Q: The target is a GST C-terminal domain-containing protein from Paracoccaceae, with this sequence: MDARINFVLTELEAPLWMAARHSFVLPEDRRHPEIKPWLKDDFRDAGQRFTRLLDGAQFLAGDTFTIADIVAGHTIGWSIVAKFDPSDELKAYLRNLSDRPAWQRARAD

The starting design is a 75-residue minibinder: MTNLEDIELSYKIVLAAAREFGVPIDQDEVTRVYREAMRDLRAAEANGGKGAGRVIFYFSRFVRSVLLRIYRAHQ

Where do they meet?

A: The binder's first and third helices lie against a mostly helical site. The target offers an aromatic patch around W17, F24, H74 and W78, a greasy stretch including I67, I70 and V71, and charges at E13, R100 and R107. All structures and binding outcomes here come from computation, and none has been measured.

Q: Round 1 makes the binder replacements L9M/R64M. What happens?

A: Predicted affinity falls. In helix 1, M9 lies against target R107 just as leucine does. In helix 3, M64 trades arginine's salt bridge to target E13 for contact with target L9, V71 and H74. The new packing may not repay the lost charge pair, and the starting design remains the parent sequence.

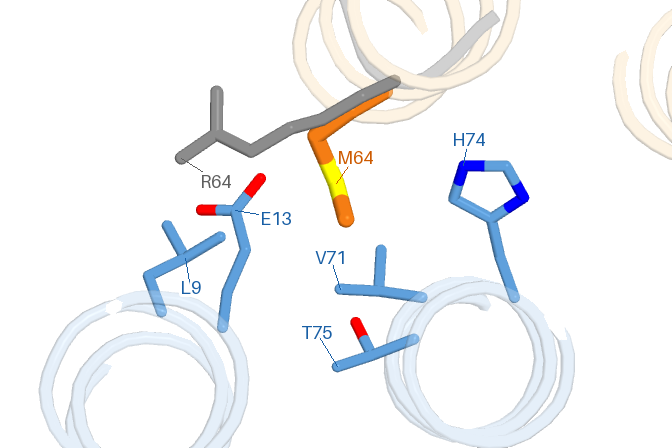
R64M near target L9, E13, V71 and H74, with the old side chain gray, the new one orange and target residues blue. Only one of the repeated predictions is pictured each time, with dashes for its possible hydrogen bonds; the text goes by what most predictions agree on, which may be fewer bonds.

Q: What about R61K/R64L in round 2?

A: This ranks worse than the parent sequence. K61 preserves a salt bridge to target E13 but shifts from target W17 to W78. L64 touches target L9, E13 and H74 without pairing with the acid, a possible cost again.

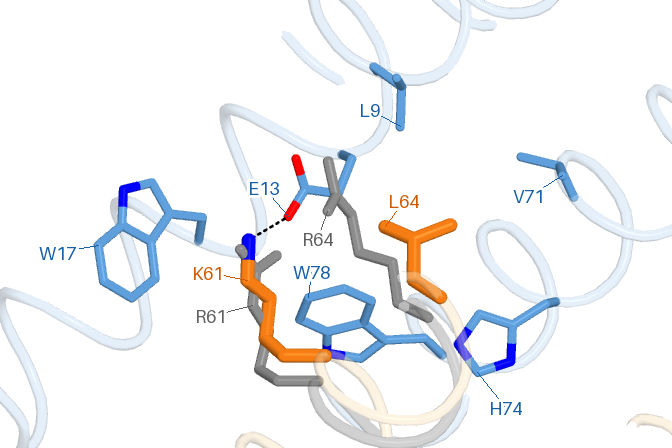
R64L and R61K among target L9, E13, W17, H74 and W78.

Q: Round 3 tries L9I/R54H/R64S/L67M. How does it fare?

A: Predicted affinity drops sharply, and no reliable bound arrangement emerges. The original four side chains meet target R107, F24, E13, I70 and H74. With no new contacts to compare, the damage cannot be traced.

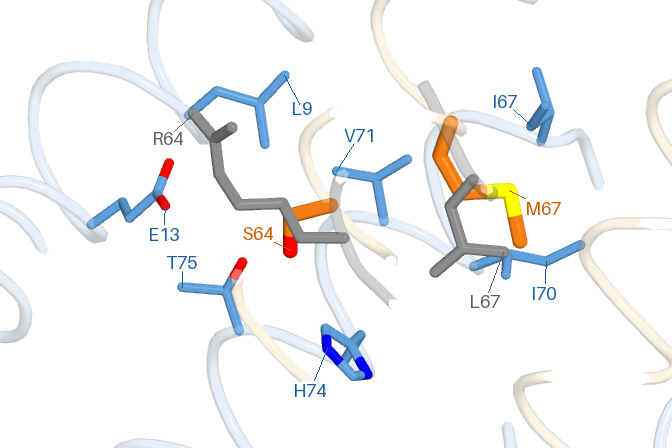
L67M and R64S beside target E13, I70, V71 and H74.

Q: And A17F/F21I/S60L/R64K in round 4?

A: It ranks far worse. Binder F17 reaches target F65, I70 and W103, which alanine scarcely approaches, but I21 holds only target I67, where phenylalanine also covers F65 and T66. L60 swaps a side-chain hydrogen bond to target H74 for packing on H74, W78 and V81. K64 keeps the bridge to target E13, while binder R61 loses its own. The added bulk may unsettle the fit.

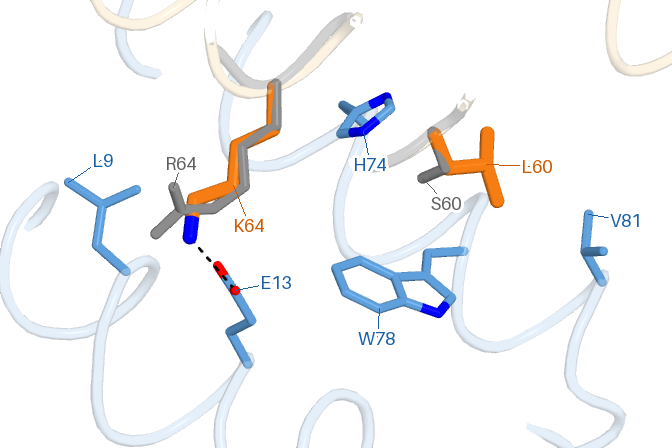
S60L and R64K near target E13, H74, W78 and V81.

Q: Round 5 brings F21Y/R54E/R64I/Y71D. What is the result?

A: Predicted affinity decreases. Y21 hydrogen-bonds to the backbone of target I67 but leaves F65 and T66, and binder E20 loses its salt bridge to target R100. E54 still touches target F24. I64 exchanges its salt bridge for packing on target E13, H74 and W78, and D71 drops the hydrogen bond to target D2. No single replacement can be blamed.

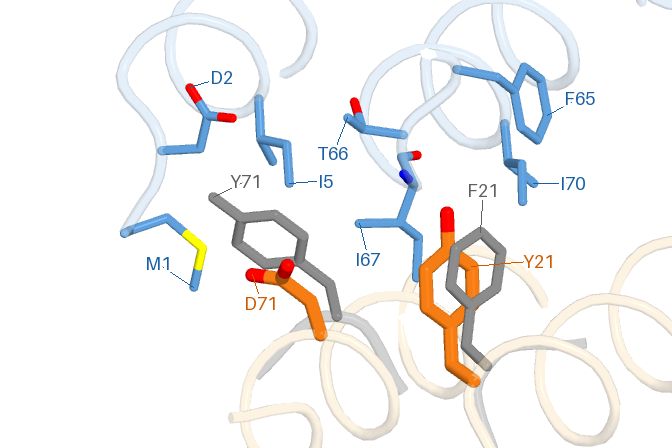
F21Y and Y71D with target D2, I5, F65, T66 and I67.

Q: How does R54I/F57M do in round 6?

A: It ranks far below the parent sequence, with no dependable binding geometry. Binder R54 normally bonds to the backbone of target F24, and F57 nestles among target W17, A20, F24, V25 and W78. A flexible methionine plausibly fills that pocket less well than a ring, though both positions change together.

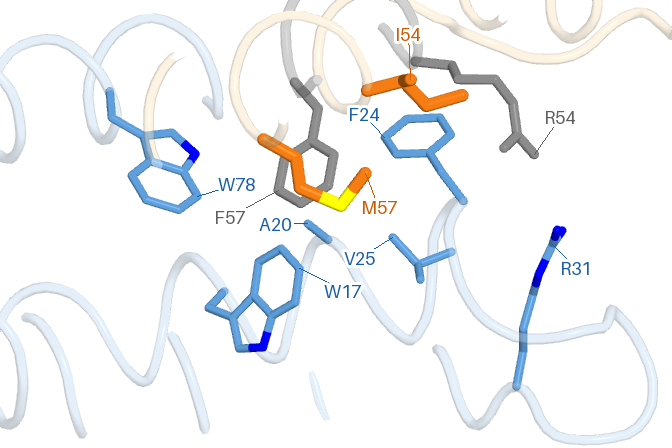
F57M and R54I by target W17, A20, F24, V25 and W78.

Q: What comes of D6F/R54E in round 7?

A: Predicted affinity rises, and this becomes the parent sequence. In helix 1, aspartate only grazes target V81, whereas F6 lies against target H74, G77, W78 and V81. Glycine has no side chain, which probably leaves room for the ring. E54 gives up the backbone hydrogen bond to target F24 but still touches that residue, and it removes a positive charge near target R31. Either replacement, or both, could account for the gain.

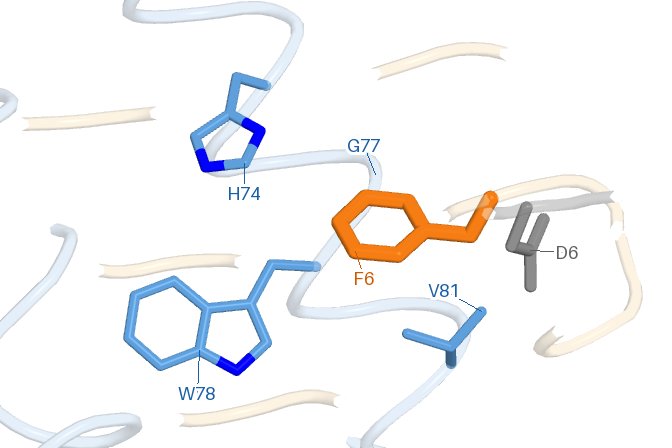
D6F against target H74, G77, W78 and V81.

Q: Round 8 adds F21L/F57Y/L67D/I70T. Where does that land?

A: It ranks much worse. Y57 keeps all of phenylalanine's partners, and binder T70 still meets target I67. L21, however, loses target F65 and T66, while D67 retains target V71 but loses I70 and H74. Putting a charge on this greasy surface is probably costly.

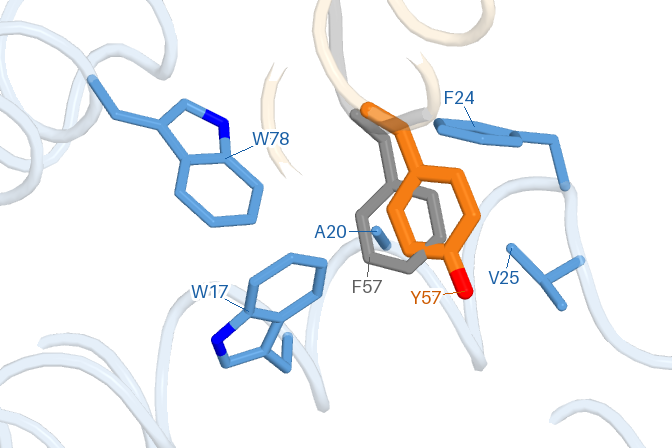
F57Y among target W17, A20, F24, V25 and W78.

Q: What does F6I/F57L/R64K/L67W do in round 9?

A: Predicted affinity falls steeply, and the complex cannot be modelled with confidence. Both binder rings flanking target W78 are removed, and a bulky tryptophan replaces the leucine on target I70, V71 and H74. Either could disturb the fit, but the cause is unresolved.

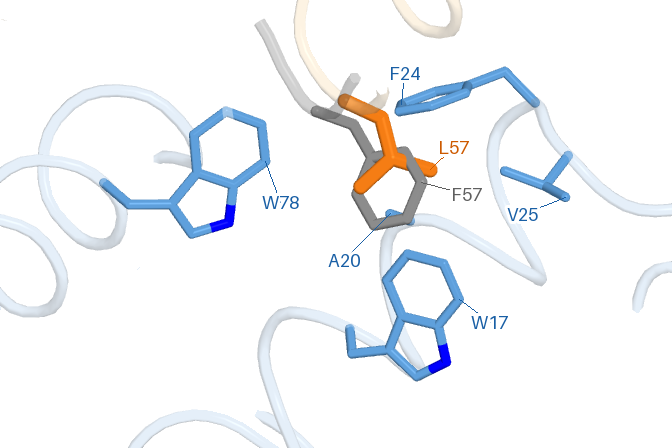
F57L near target W17, A20, F24, V25 and W78.

Q: And K12H/A17Y in round 10?

A: The pair ranks worse. Binder K12 touches target A106, R107 and D109 and bonds to the R107 backbone. H12 loses R107 and bonds to the D109 backbone instead. Y17 adds packing on target F65, I70 and A102, so more contact does not guarantee a better prediction.

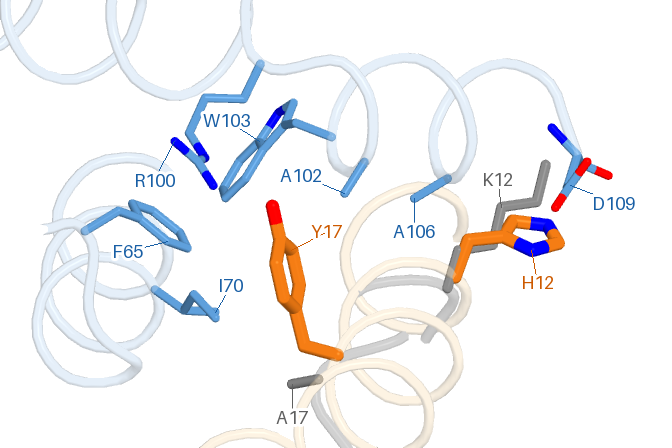
K12H and A17Y with target F65, I70, A102, A106 and D109.

Q: Round 11 tests I13L/V30I/L68A/Y71L. What follows?

A: Predicted affinity decreases greatly. L13 keeps target W103 and adds H74, while position 30, in helix 2, stays off the interface. A68 no longer reaches target L9, and L71 keeps target I67 but loses M1, D2 and I5. Thinner packing at this end of helix 3 may contribute.

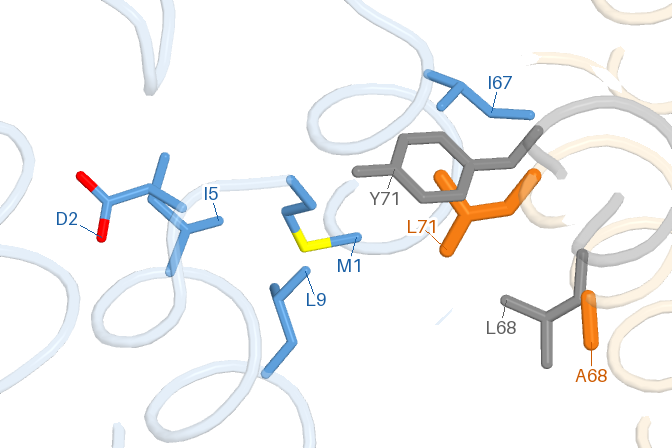
Y71L and L68A near target M1, D2, I5, L9 and I67.

Q: How about F6I/I13L/E20R/E54D in round 12?

A: This ranks far worse and gives no trustworthy placement. The binder loses the ring over target G77 and W78, and R20 could bring a like charge near target R100. Both are only possibilities without new contacts to inspect.

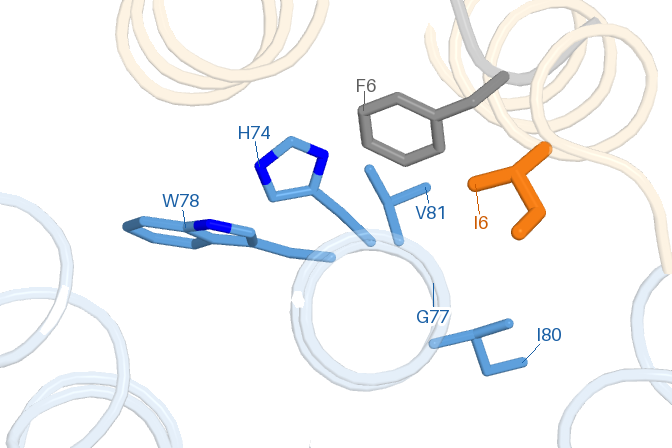
F6I beside target H74, G77, W78 and V81.

Q: Round 13 is A17M/E54R/S60T/L68T. What changes?

A: Predicted affinity falls. M17 settles on target I70. R54 regains its bond to the target F24 backbone, along with its unfavorable proximity to R31. T60 touches target H74 and W78 but lacks the backbone hydrogen bond to H74, and T68 loses target L9. Binder F57 also slips off target W78, and R61 loses its bridge to target E13, so the cost may be spread out.

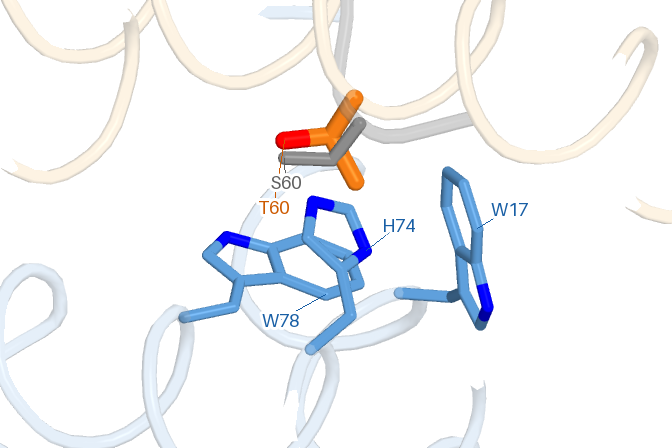
S60T near target W17, H74 and W78.

Q: What is the effect of L68V/Y71D in round 14?

A: Predicted affinity is essentially unchanged, and the parent sequence stays. V68 still reaches target L9. D71 loses target M1 and the bond to the D2 backbone but keeps I5 and I67, suggesting that tyrosine is dispensable here.

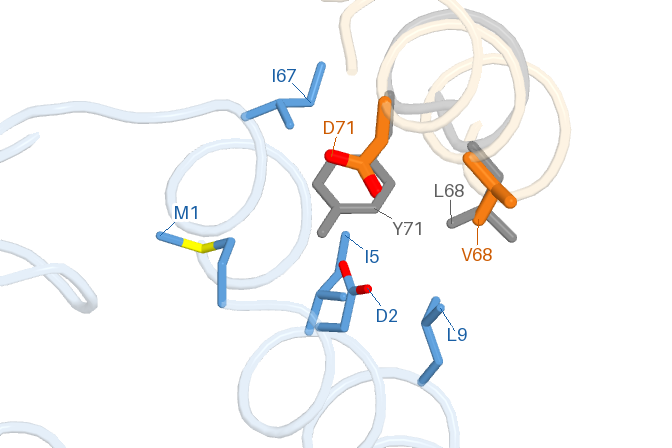
Y71D and L68V with target M1, D2, I5, L9 and I67.

Q: And N3D/E36S/R64I/Y71D in round 15?

A: Predicted affinity increases, so all four pass into the parent sequence. Position 3 only brushes target V81 before and after, position 36 lies away from the target, and D71 again keeps target I5 and I67. I64 gives up the salt bridge to target E13 but packs on target L9, E13, H74 and W78, and binder S10 gains a hydrogen bond to H74.

Reaching target W78, which M64 and L64 do not, may help isoleucine offset the lost bridge. It is never tested alone, though, and it also appears in the poorer round 5 design, which has Y21 and lacks F6.

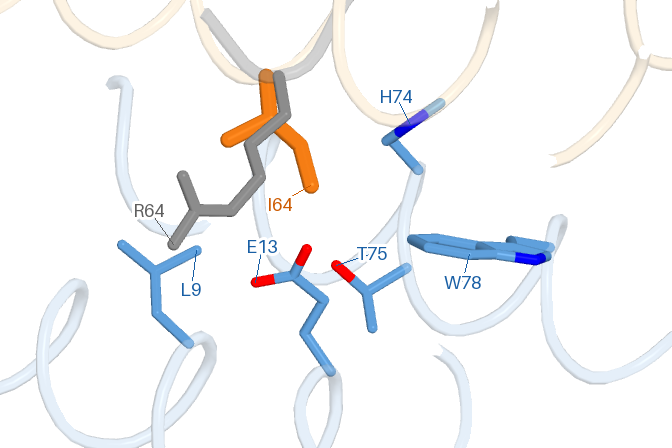
R64I among target L9, E13, H74 and W78.

Q: Round 16 makes L9D/K12Y/E54F/L67Y. How does it compare?

A: It ranks worse. Binder D9 gains a salt bridge to target R107, F54 adds target V25, and Y67 adds target H74. Against that, Y12 keeps only target A106, losing R107 and D109, and binder S10 loses its bond to target H74. These losses may outweigh the gains.

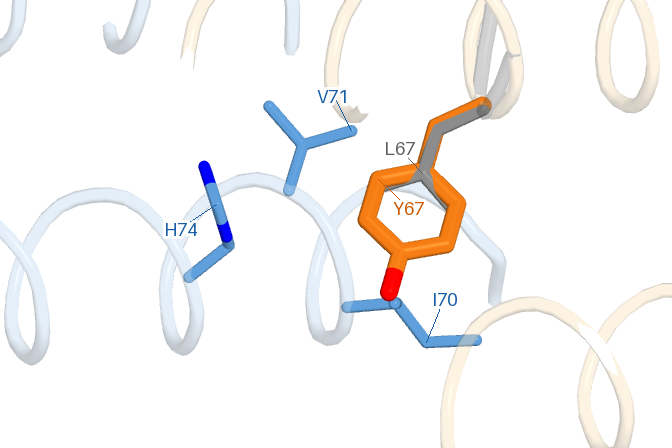
L67Y against target I70, V71 and H74.

Q: Which design is best overall?

A: The round 15 design, which carries N3D/D6F/E36S/R54E/R64I/Y71D, ranks far better than the start and has a confidently predicted interface. Its sequence is: MTDLEFIELSYKIVLAAAREFGVPIDQDEVTRVYRSAMRDLRAAEANGGKGAGEVIFYFSRFVISVLLRIDRAHQ

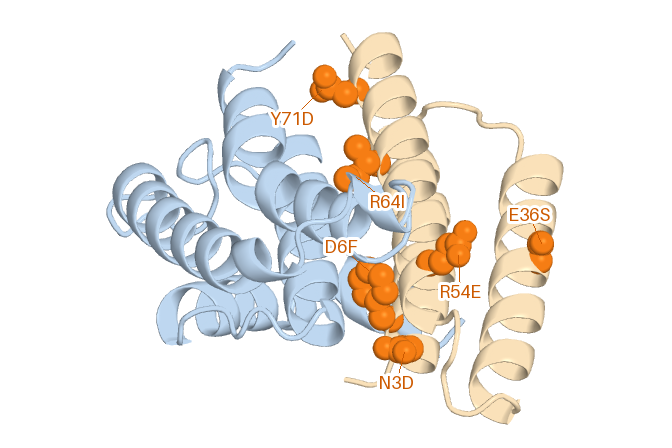
The whole final complex, with the target pale blue, the binder pale orange and side chains that differ from the start as orange spheres.

Q: What does this target want from a binder?

A: The predictions favor hydrophobic cover around target W78: phenylalanine at binder position 6 over target G77 and V81, another at 57 among target W17, A20, F24 and V25, and, in that setting, isoleucine at 64. Binder F21 spans target F65, T66 and I67, while binder I13, L67 and L68 supply aliphatic packing on target W103, I70 and L9 respectively.

The favored polar partners are binder K12 at the target R107 backbone, E20 with target R100, R61 with target E13, and serines 10 and 60 at target H74. Glutamate suits binder position 54, and 71 tolerates aspartate.

Because the replacements come in groups, the cautions are inferences. The predictions argue against removing the rings at binder positions 6 and 57, replacing F21 or K12, enlarging A17 or S60, putting a charge at 67, and shortening 68 until it no longer reaches the target.